# Substitutions in a nanobody designed against a HicA family toxin

The target was a HicA family addiction module toxin from Bacteria candidate phyla.

Target sequence: MPRITPIHWRKLLKVLEMEGAIVVGQTGDHIELKKPGAIRRLVVPRYKNIPVFIIENNLKTAGISRQRYFELLRKV

Starting nanobody, numbered sequentially along the chain: QVQLVESGGGLVQAGGSLRLSCAASGYIDSIFLMGWFRQAPGKEREGVAAMIGGGTIFLYADSVKGRFTISRDKGKNTVYLQMDSLKPEDTATYYCAAFSGTKKGESKDHWGQGTQVTVSS

The predicted pose of the binder on its target:
């Protein structure tokens, strides 16, 4: 399985939306999403190279496996 | 121009605690994320903890959840990392980082020079 690497915030946003997350708020520095079944809101910072641990925290909260993440990433 | 200076590193026995400080100076408008990263010899740099939204949202790597706490001084440009229950695998150079954007939507990252944390058995 390939390593998770930094990606642009728009790609992470699309991955989360494809998995049922809905934007519920945004500011100039981040976007908040809600996904049914998630214990807390998801957070996407607005910059071109999202650090890996932020990607991993979003995937865990959203219940998205590494395998599913890479499947979705090919579609964005 | 943003300058970041880390302090508080050192040698500590396993199970001990350290508190890292990151003093930010210069123009810091439009910073989206401030956080701590670490790099052990022969390993890739990894994110440890971050705060977003001016200190309202906190994120942690799984390896440090429940042991490390990121915080900031109210009204000051200083960010802290409280490290409790330290393990030898936490041994690394710890870097403070600030991520900012421009009005054109481009991102810019700022890094300190790092402070060494060594955890002995």
């Amino acid at each position: 399985m390939p390593r998770i690497t930094p990606i642009h915030w728009r790609k992470l946003l699309k991955v989360l939306e494809m998995e049922g997350a809905i934007v519920v708020g945004q500011t100039g520095d981040h976007i908040e999403l809600k996904k049914p079944g998630a214990i807390r809101r998801l957070v996407v910072p607005r910059y071109k190279n999202i650090p890996v641990f932020i990607i991993e925290n979003n995937l865990k909260t959203a219940g998205i496996s590494r395998q599913r993440y890479f499947e979705l990433l090919r579609k964005v | 121009q943003v300058q970041l200076v880390e302090s508080g590193g050192g040698l500590v026995q396993a199970g001990g605690s350290l508190r890292l400080s990151c003093a930010a100076s210069g123009y810091i408008d439009s910073i989206f994320l401030m956080g701590w990263f670490r790099q052990a010899p022969g390993k890739e740099r990894e994110g440890v903890a971050a705060m977003i939204g001016g200190g309202t949202i906190f994120l942690y790597a799984d390896s440090v959840k429940g042991r490390f706490t990121i915080s900031r001084d109210k009204g000051k440009n200083t960010v802290y990392l409280q490290m409790d229950s330290l393990k030898p695998e936490d041994t690394a150079t710890y870097y403070c980082a600030a991520f900012s954007g421009t009005k054109k939507g481009e991102s810019k990252d700022h890094w300190g020079q790092g402070t060494q944390v060594t955890v002995s058995s």

All structures were computed rather than measured, so every effect on binding is a prediction drawn from those models.

Round 1. Three substitutions were made in the starting nanobody: phenylalanine 32 to tryptophan, leucine 33 to methionine and glycine 53 to isoleucine. The combination was predicted to be tolerated, ranking about level with the start. In CDR1, Phe32 had rested against target Gly28, Asp29 and Tyr47, whereas the larger tryptophan reached Asp29, His30, Val43, Pro45 and Tyr47. Met33 settled against target Ile54, which leucine had only grazed, and Ile53 in CDR2 found no stable partner. Framework Phe37 lost its contacts with target Pro51 and Phe53, which may have offset the gains. The starting sequence remained the working design.

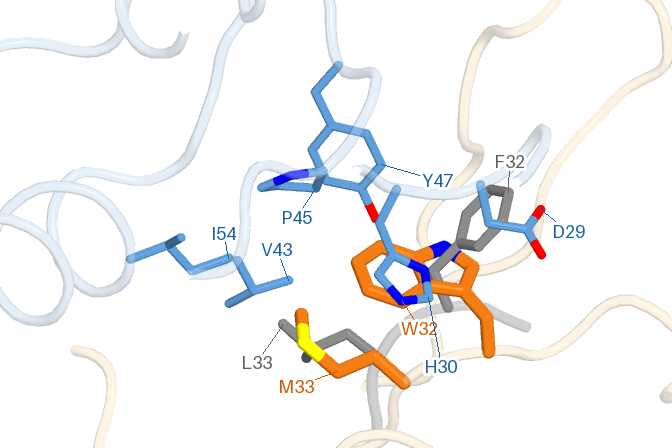
Phenylalanine 32 to tryptophan and leucine 33 to methionine near target Asp29, His30, Val43, Pro45, Tyr47 and Ile54, with the old binder laid onto the new pose (old side chains gray, new ones orange, target residues blue). The close-ups each come from a single predicted structure, whose polar contacts are dashed; some don't hold up in repeat predictions, and the text doesn't count them.

Round 2. Changing leucine 33 to glutamine was predicted to weaken binding. Leucine had made only marginal contact with target Ile54, and the variant could not be placed on the target with confidence. A polar amide may be a poor match for this nonpolar neighbor, although no reliable structure was available to show it. Leucine was retained.

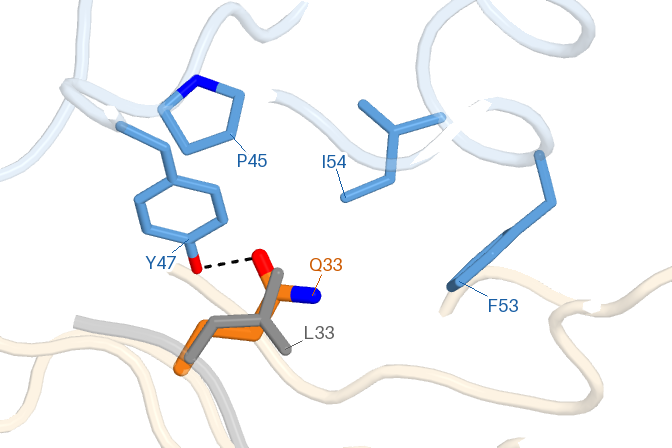
Leucine 33 to glutamine, shown with target Pro45, Tyr47, Phe53 and Ile54.

Round 3. Isoleucine 31 to histidine, phenylalanine 32 to lysine and leucine 59 to histidine were introduced together, and the rank was essentially unchanged. Ile31 had brushed target Asp29, Phe32 had lain against Gly28, Asp29 and Tyr47, and Leu59 in CDR2 had touched Ile54. The variant's binding geometry was uncertain, so the contacts did not explain how three nonpolar side chains could be replaced at no apparent cost. None of the substitutions was kept.

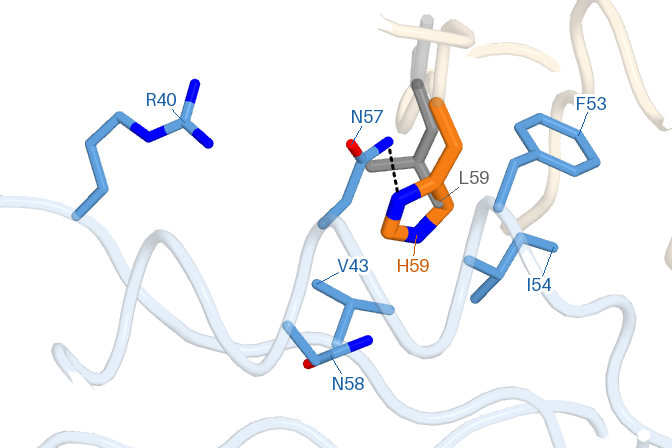
Leucine 59 to histidine, shown with target Arg40, Val43, Phe53, Ile54, Asn57 and Asn58.

Round 4. Computed binding went down when alanine 50 was changed to serine. The methyl group of this CDR2 residue had sat against the ring of target Phe53, and the serine variant gave no dependable model of the complex. Serine is only slightly larger, so the likelier cost was a hydroxyl group placed against a hydrophobic surface. The working design was unchanged.

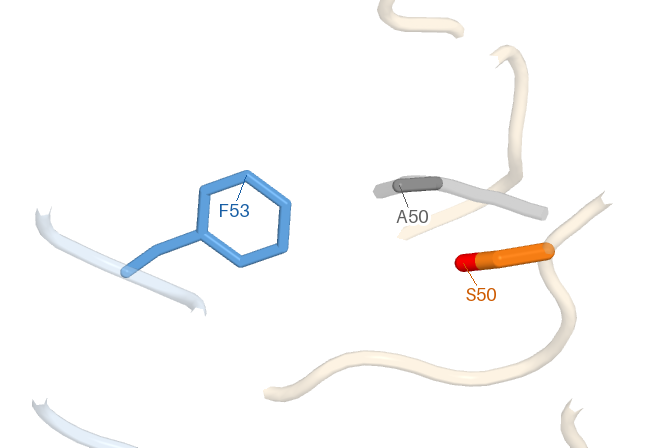
Alanine 50 to serine beside target Phe53.

Round 5. Alanine 50 to histidine also ranked worse than the working design. Again, the contact with target Phe53 gave way to a complex that could not be modeled reliably. Histidine adds both bulk and polarity, and together with the serine result this suggested that the site suits a small, nonpolar side chain. Alanine stayed.

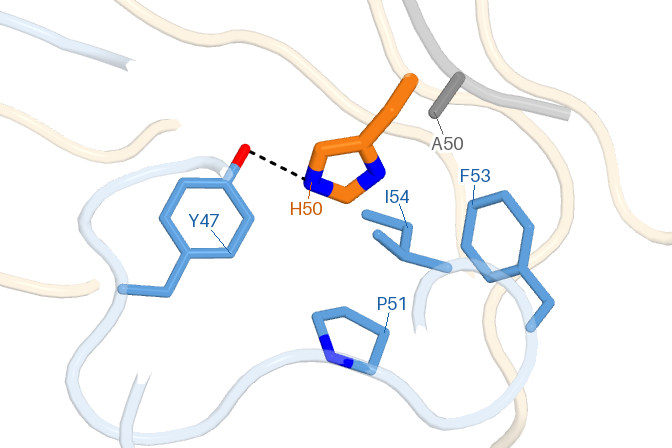
Alanine 50 to histidine among target Tyr47, Pro51, Phe53 and Ile54.

Round 6. The substitution of glycine 101 to arginine, in CDR3, was predicted to be strongly advantageous. Glycine had made no lasting contact with the target. Arginine formed a salt bridge with target Asp29, hydrogen-bonded to the backbone of Gly28 and Arg46, and lay against Arg46. Its long side chain and positively charged tip appeared well suited to linking these two target loops, which offer a carboxylate and backbone carbonyls. Elsewhere, binder Asp109 gained a hydrogen bond to target Tyr47, and Ala61 came against target Phe53 as Phe37 left it. This variant became the working design.

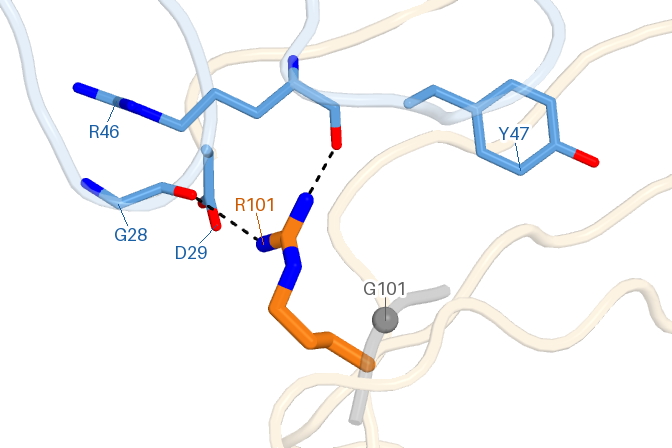
Glycine 101 to arginine, shown with target Gly28, Asp29, Arg46 and Tyr47.

Round 7. Phenylalanine 32 to tryptophan, threonine 56 to glycine and glutamate 106 to tyrosine were together predicted to strengthen binding. Phe32 had contacted target Asp29, Arg46 and Tyr47, while Trp32 lay against Pro45, Tyr47 and Pro51, whose rings offer good surfaces for a broad indole. In CDR3, Glu106 had lacked a consistent partner, but Tyr106 rested on target Lys48 and Asn49. Position 56 in CDR2 made no stable contact before or after. Binder Phe37 and Leu59 also gained contact with target Phe53, and Leu33 with Ile54, while binder Ile52 lost target His30 and Val43. The new aromatic packing was a plausible source of the gain, but no single substitution could be credited. All three were carried forward.

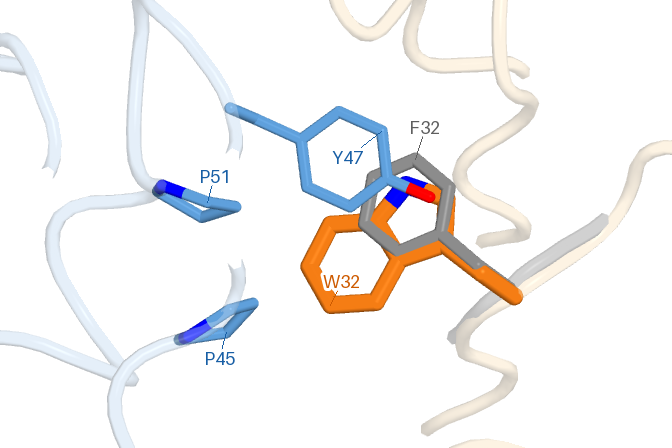
Phenylalanine 32 to tryptophan near target Pro45, Tyr47 and Pro51, with the old binder laid onto the new pose.

Round 8. With leucine 33 changed to methionine, computed binding went up. Leucine had by now come to rest on target Ile54. Methionine kept that contact and added Pro51, and the neighboring Trp32 gained Ile54. The longer, unbranched side chain probably fitted this hydrophobic patch more closely. The same substitution had been part of the neutral combination in round 1, so its benefit may have depended on the surrounding residues. Met33 joined the working design.

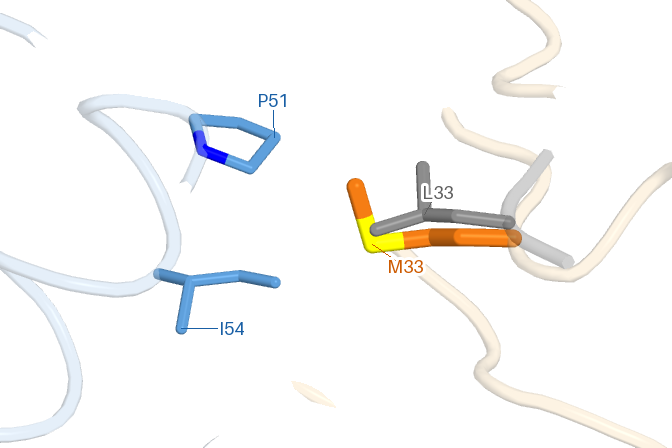
Leucine 33 to methionine beside target Pro51 and Ile54.

Round 9. A variant combining isoleucine 57 to tyrosine, tyrosine 106 to glutamine and serine 107 to threonine ranked far worse. In CDR2, Tyr57 preserved the isoleucine's contacts with target His30 and Val43 and added a hydrogen bond to target Glu32. However, Gln106 lost the packing on target Lys48 and Asn49, and Thr107 stayed on Tyr47 without the backbone hydrogen bond that Ser107 had made to Asn49. Binder Trp32 also lost target Pro51 and Ile54, and Met33 lost Pro51. These losses seemed to outweigh the new bond, although the round could not apportion the blame. The variant was discarded.

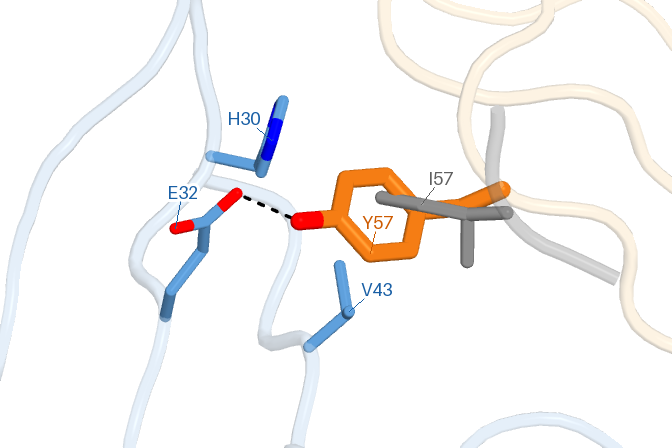
Isoleucine 57 to tyrosine, shown with target His30, Glu32 and Val43.

Round 10. Tryptophan 32 to valine, arginine 101 to tyrosine and glycine 105 to glutamate were jointly predicted to be severely damaging. Val32 only skimmed target Asp29 and Arg46, in place of the tryptophan's contacts with Pro45, Tyr47, Pro51 and Ile54. The uncharged Tyr101 gave up the arginine's salt bridge to Asp29 and its packing on Tyr47, and scarcely reached Arg46. Glu105 in CDR3 lost the backbone-to-backbone hydrogen bond that glycine had made with target Lys48. The nanobody also shifted on the target. Any of these losses could have contributed, and the working design was retained.

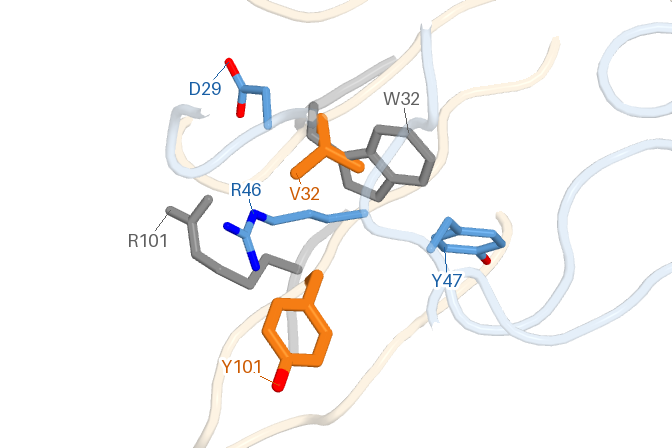
Tryptophan 32 to valine and arginine 101 to tyrosine near target Asp29, Arg46 and Tyr47, with the old binder laid onto the new pose.

Round 11. On its own, tryptophan 32 to glycine was predicted to weaken binding greatly. Removing the side chain eliminated its packing against target Pro45, Tyr47, Pro51 and Ile54, leaving a faint contact with Asp29. Binder Met33 and Ile52 picked up target Pro45, but Phe37 and Leu59 both lost Phe53. In this design the indole therefore appeared both to cover the hydrophobic patch and to support contacts farther away. Trp32 was kept.

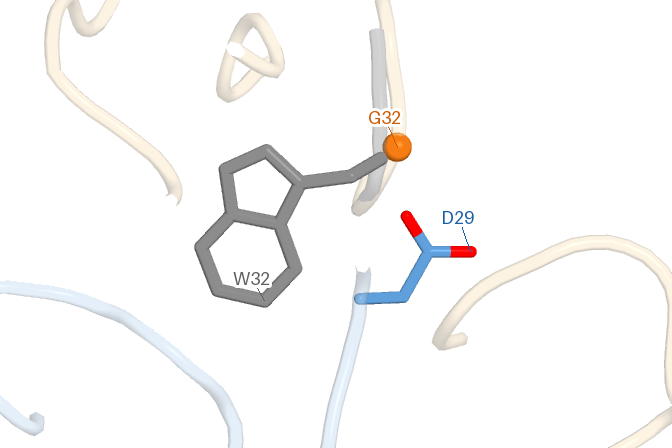
Tryptophan 32 to glycine near target Asp29, with the old binder laid onto the new pose.

Round 12. Computed binding fell sharply when isoleucine 57 to tyrosine was made alone. Tyrosine again hydrogen-bonded to target Glu32 and touched Val43, but it lost His30 and the nanobody changed position. As in round 9, binder Trp32 lost target Pro51 and Ile54, and Met33 lost Pro51. This substitution was thus sufficient for a large decline, possibly because fitting the longer ring against the target's strands displaced CDR1 from the hydrophobic patch. Isoleucine remained in the working design.

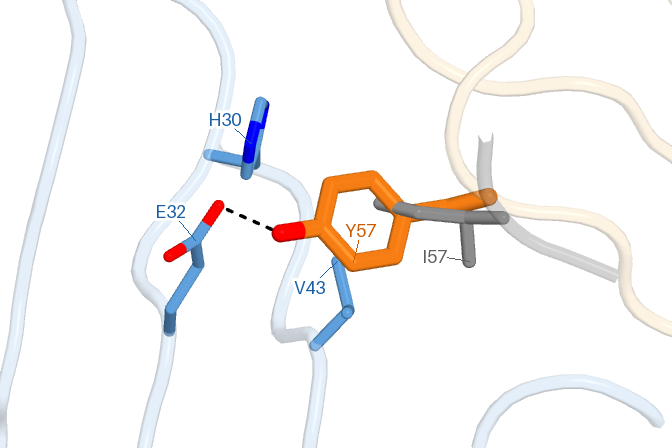
Isoleucine 57 to tyrosine as a single substitution, shown with target His30, Glu32 and Val43.

Round 13. Methionine 33 to serine, arginine 101 to tyrosine and glycine 105 to alanine gave a variant that ranked much worse. The original residues had supplied packing on target Pro51 and Ile54, the salt bridge to Asp29 and a backbone hydrogen bond with Lys48, respectively. No trustworthy binding geometry emerged for the variant. Losing both a nonpolar side chain and a charge pair was a reasonable explanation, but the individual effects could not be separated. The substitutions were not adopted.

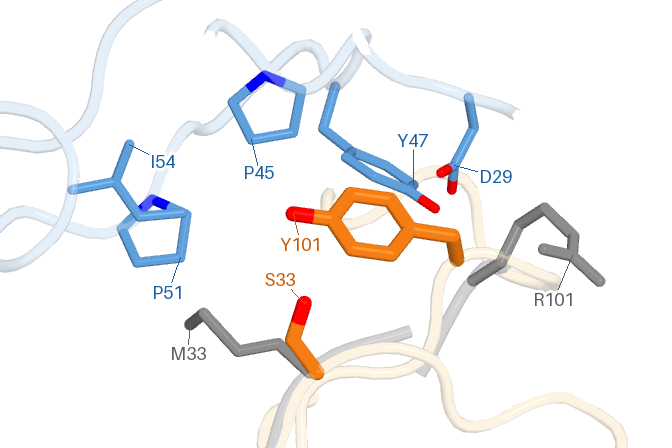
Arginine 101 to tyrosine and methionine 33 to serine near target Asp29, Pro45, Tyr47, Pro51 and Ile54, with the variant laid onto the earlier design's pose.

Round 14. Serine 107 to alanine was predicted to be highly damaging. Ser107 in CDR3 had lain against target Tyr47 and made a backbone hydrogen bond to Asn49, and the alanine variant could not be positioned with confidence. Because alanine has the same backbone groups, those contacts did not directly explain so large an effect. The hydroxyl may have helped to hold the loop in shape. Serine was retained.

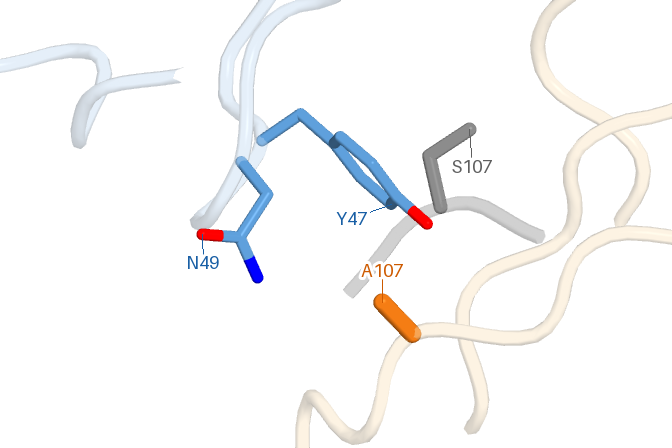
Serine 107 to alanine beside target Tyr47 and Asn49.

Round 15. Changing serine 107 to asparagine likewise sent computed binding steeply down. Asparagine still touched target Tyr47, but the backbone hydrogen bond to Asn49 disappeared, as it had with threonine in round 9. Binder Trp32 again lost target Pro51 and Ile54, and Met33 lost Pro51. Polarity alone was therefore not enough, and the position seemed to need both the small size and the hydroxyl of serine. The working design stood.

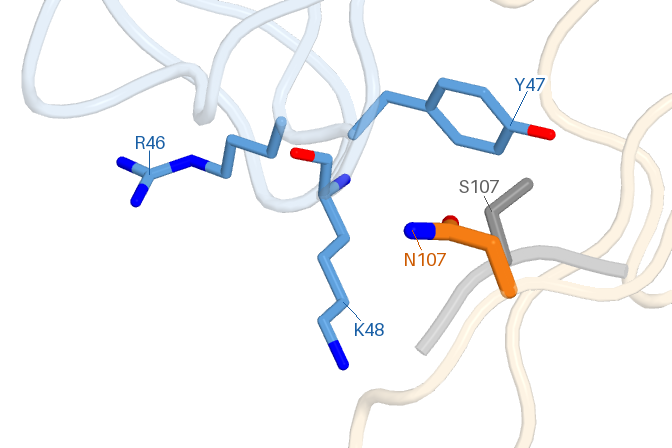
Serine 107 to asparagine near target Arg46, Tyr47 and Lys48, with the old binder laid onto the new pose.

Round 16. Alanine 50 to serine, lysine 104 to glutamine and tyrosine 106 to leucine were together predicted to weaken binding substantially. Ala50 had contacted target Phe53, Lys104 in CDR3 had made a backbone hydrogen bond to Lys48, and Tyr106 had rested on Lys48 and Asn49. The modeled complex was too uncertain to show what replaced these interactions. Ser50 had already ranked worse alone in round 4, so the decline could not be assigned to either CDR3 substitution. None was kept.

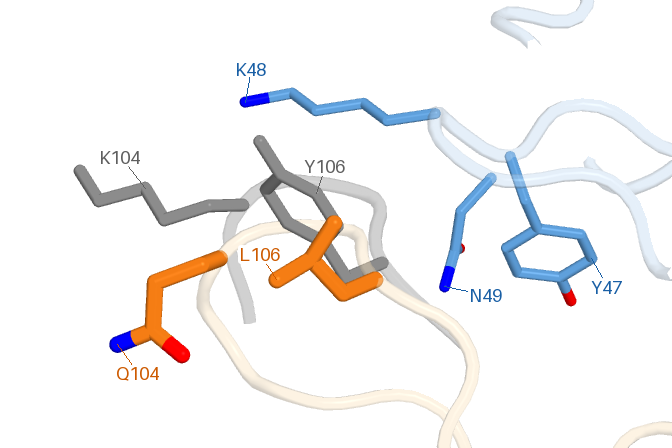
Tyrosine 106 to leucine and lysine 104 to glutamine, shown with target Tyr47, Lys48 and Asn49.

The best design overall was the one from round 8, which carried Trp32, Met33, Gly56, Arg101 and Tyr106. It ranked far better than the starting nanobody, and its interface was predicted with confidence.

Final sequence: QVQLVESGGGLVQAGGSLRLSCAASGYIDSIWMMGWFRQAPGKEREGVAAMIGGGGIFLYADSVKGRFTISRDKGKNTVYLQMDSLKPEDTATYYCAAFSRTKKGYSKDHWGQGTQVTVSS

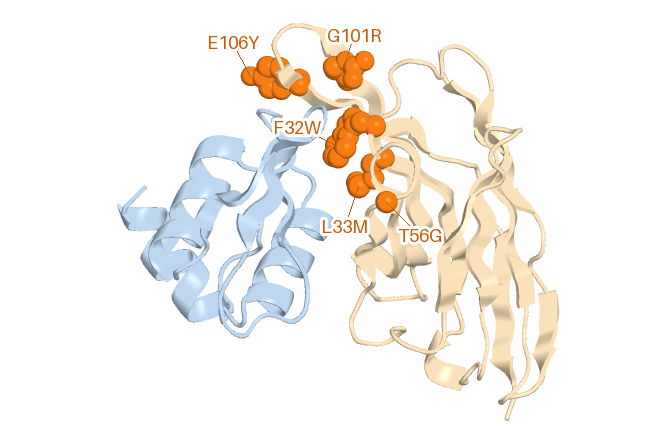
The whole final complex, with the target in pale blue, the binder in pale orange and the side chains that differ from the start as orange spheres.

The predictions favored a binder that covered the target's hydrophobic patch of Pro45, Tyr47, Pro51, Phe53 and Ile54. In the best design this meant a large aromatic side chain at binder position 32, a flexible nonpolar methionine at 33 and a small alanine at 50, supported by Phe37, Leu59 and Phe99. Around the patch, the models favored arginine at 101 to pair with target Asp29, isoleucine at 57 against His30 and Val43, and serine at 107 beside Tyr47 and Asn49. Binder residues 104 and 105 made backbone hydrogen bonds with target Lys48, and Tyr106 packed on Lys48 and Asn49, although these positions were never varied alone. Framework salt bridges from Glu44 to target Arg3 and from Asp62 to target Lys60 were present in both the starting and final designs but went untested.

The predictions argued against polar residues at binder positions 33 and 50, removal of the side chain at 32, tyrosine at 57, and alanine or asparagine at 107. They also favored preserving the packing on target Pro51 and Ile54 over gaining a hydrogen bond elsewhere at its expense.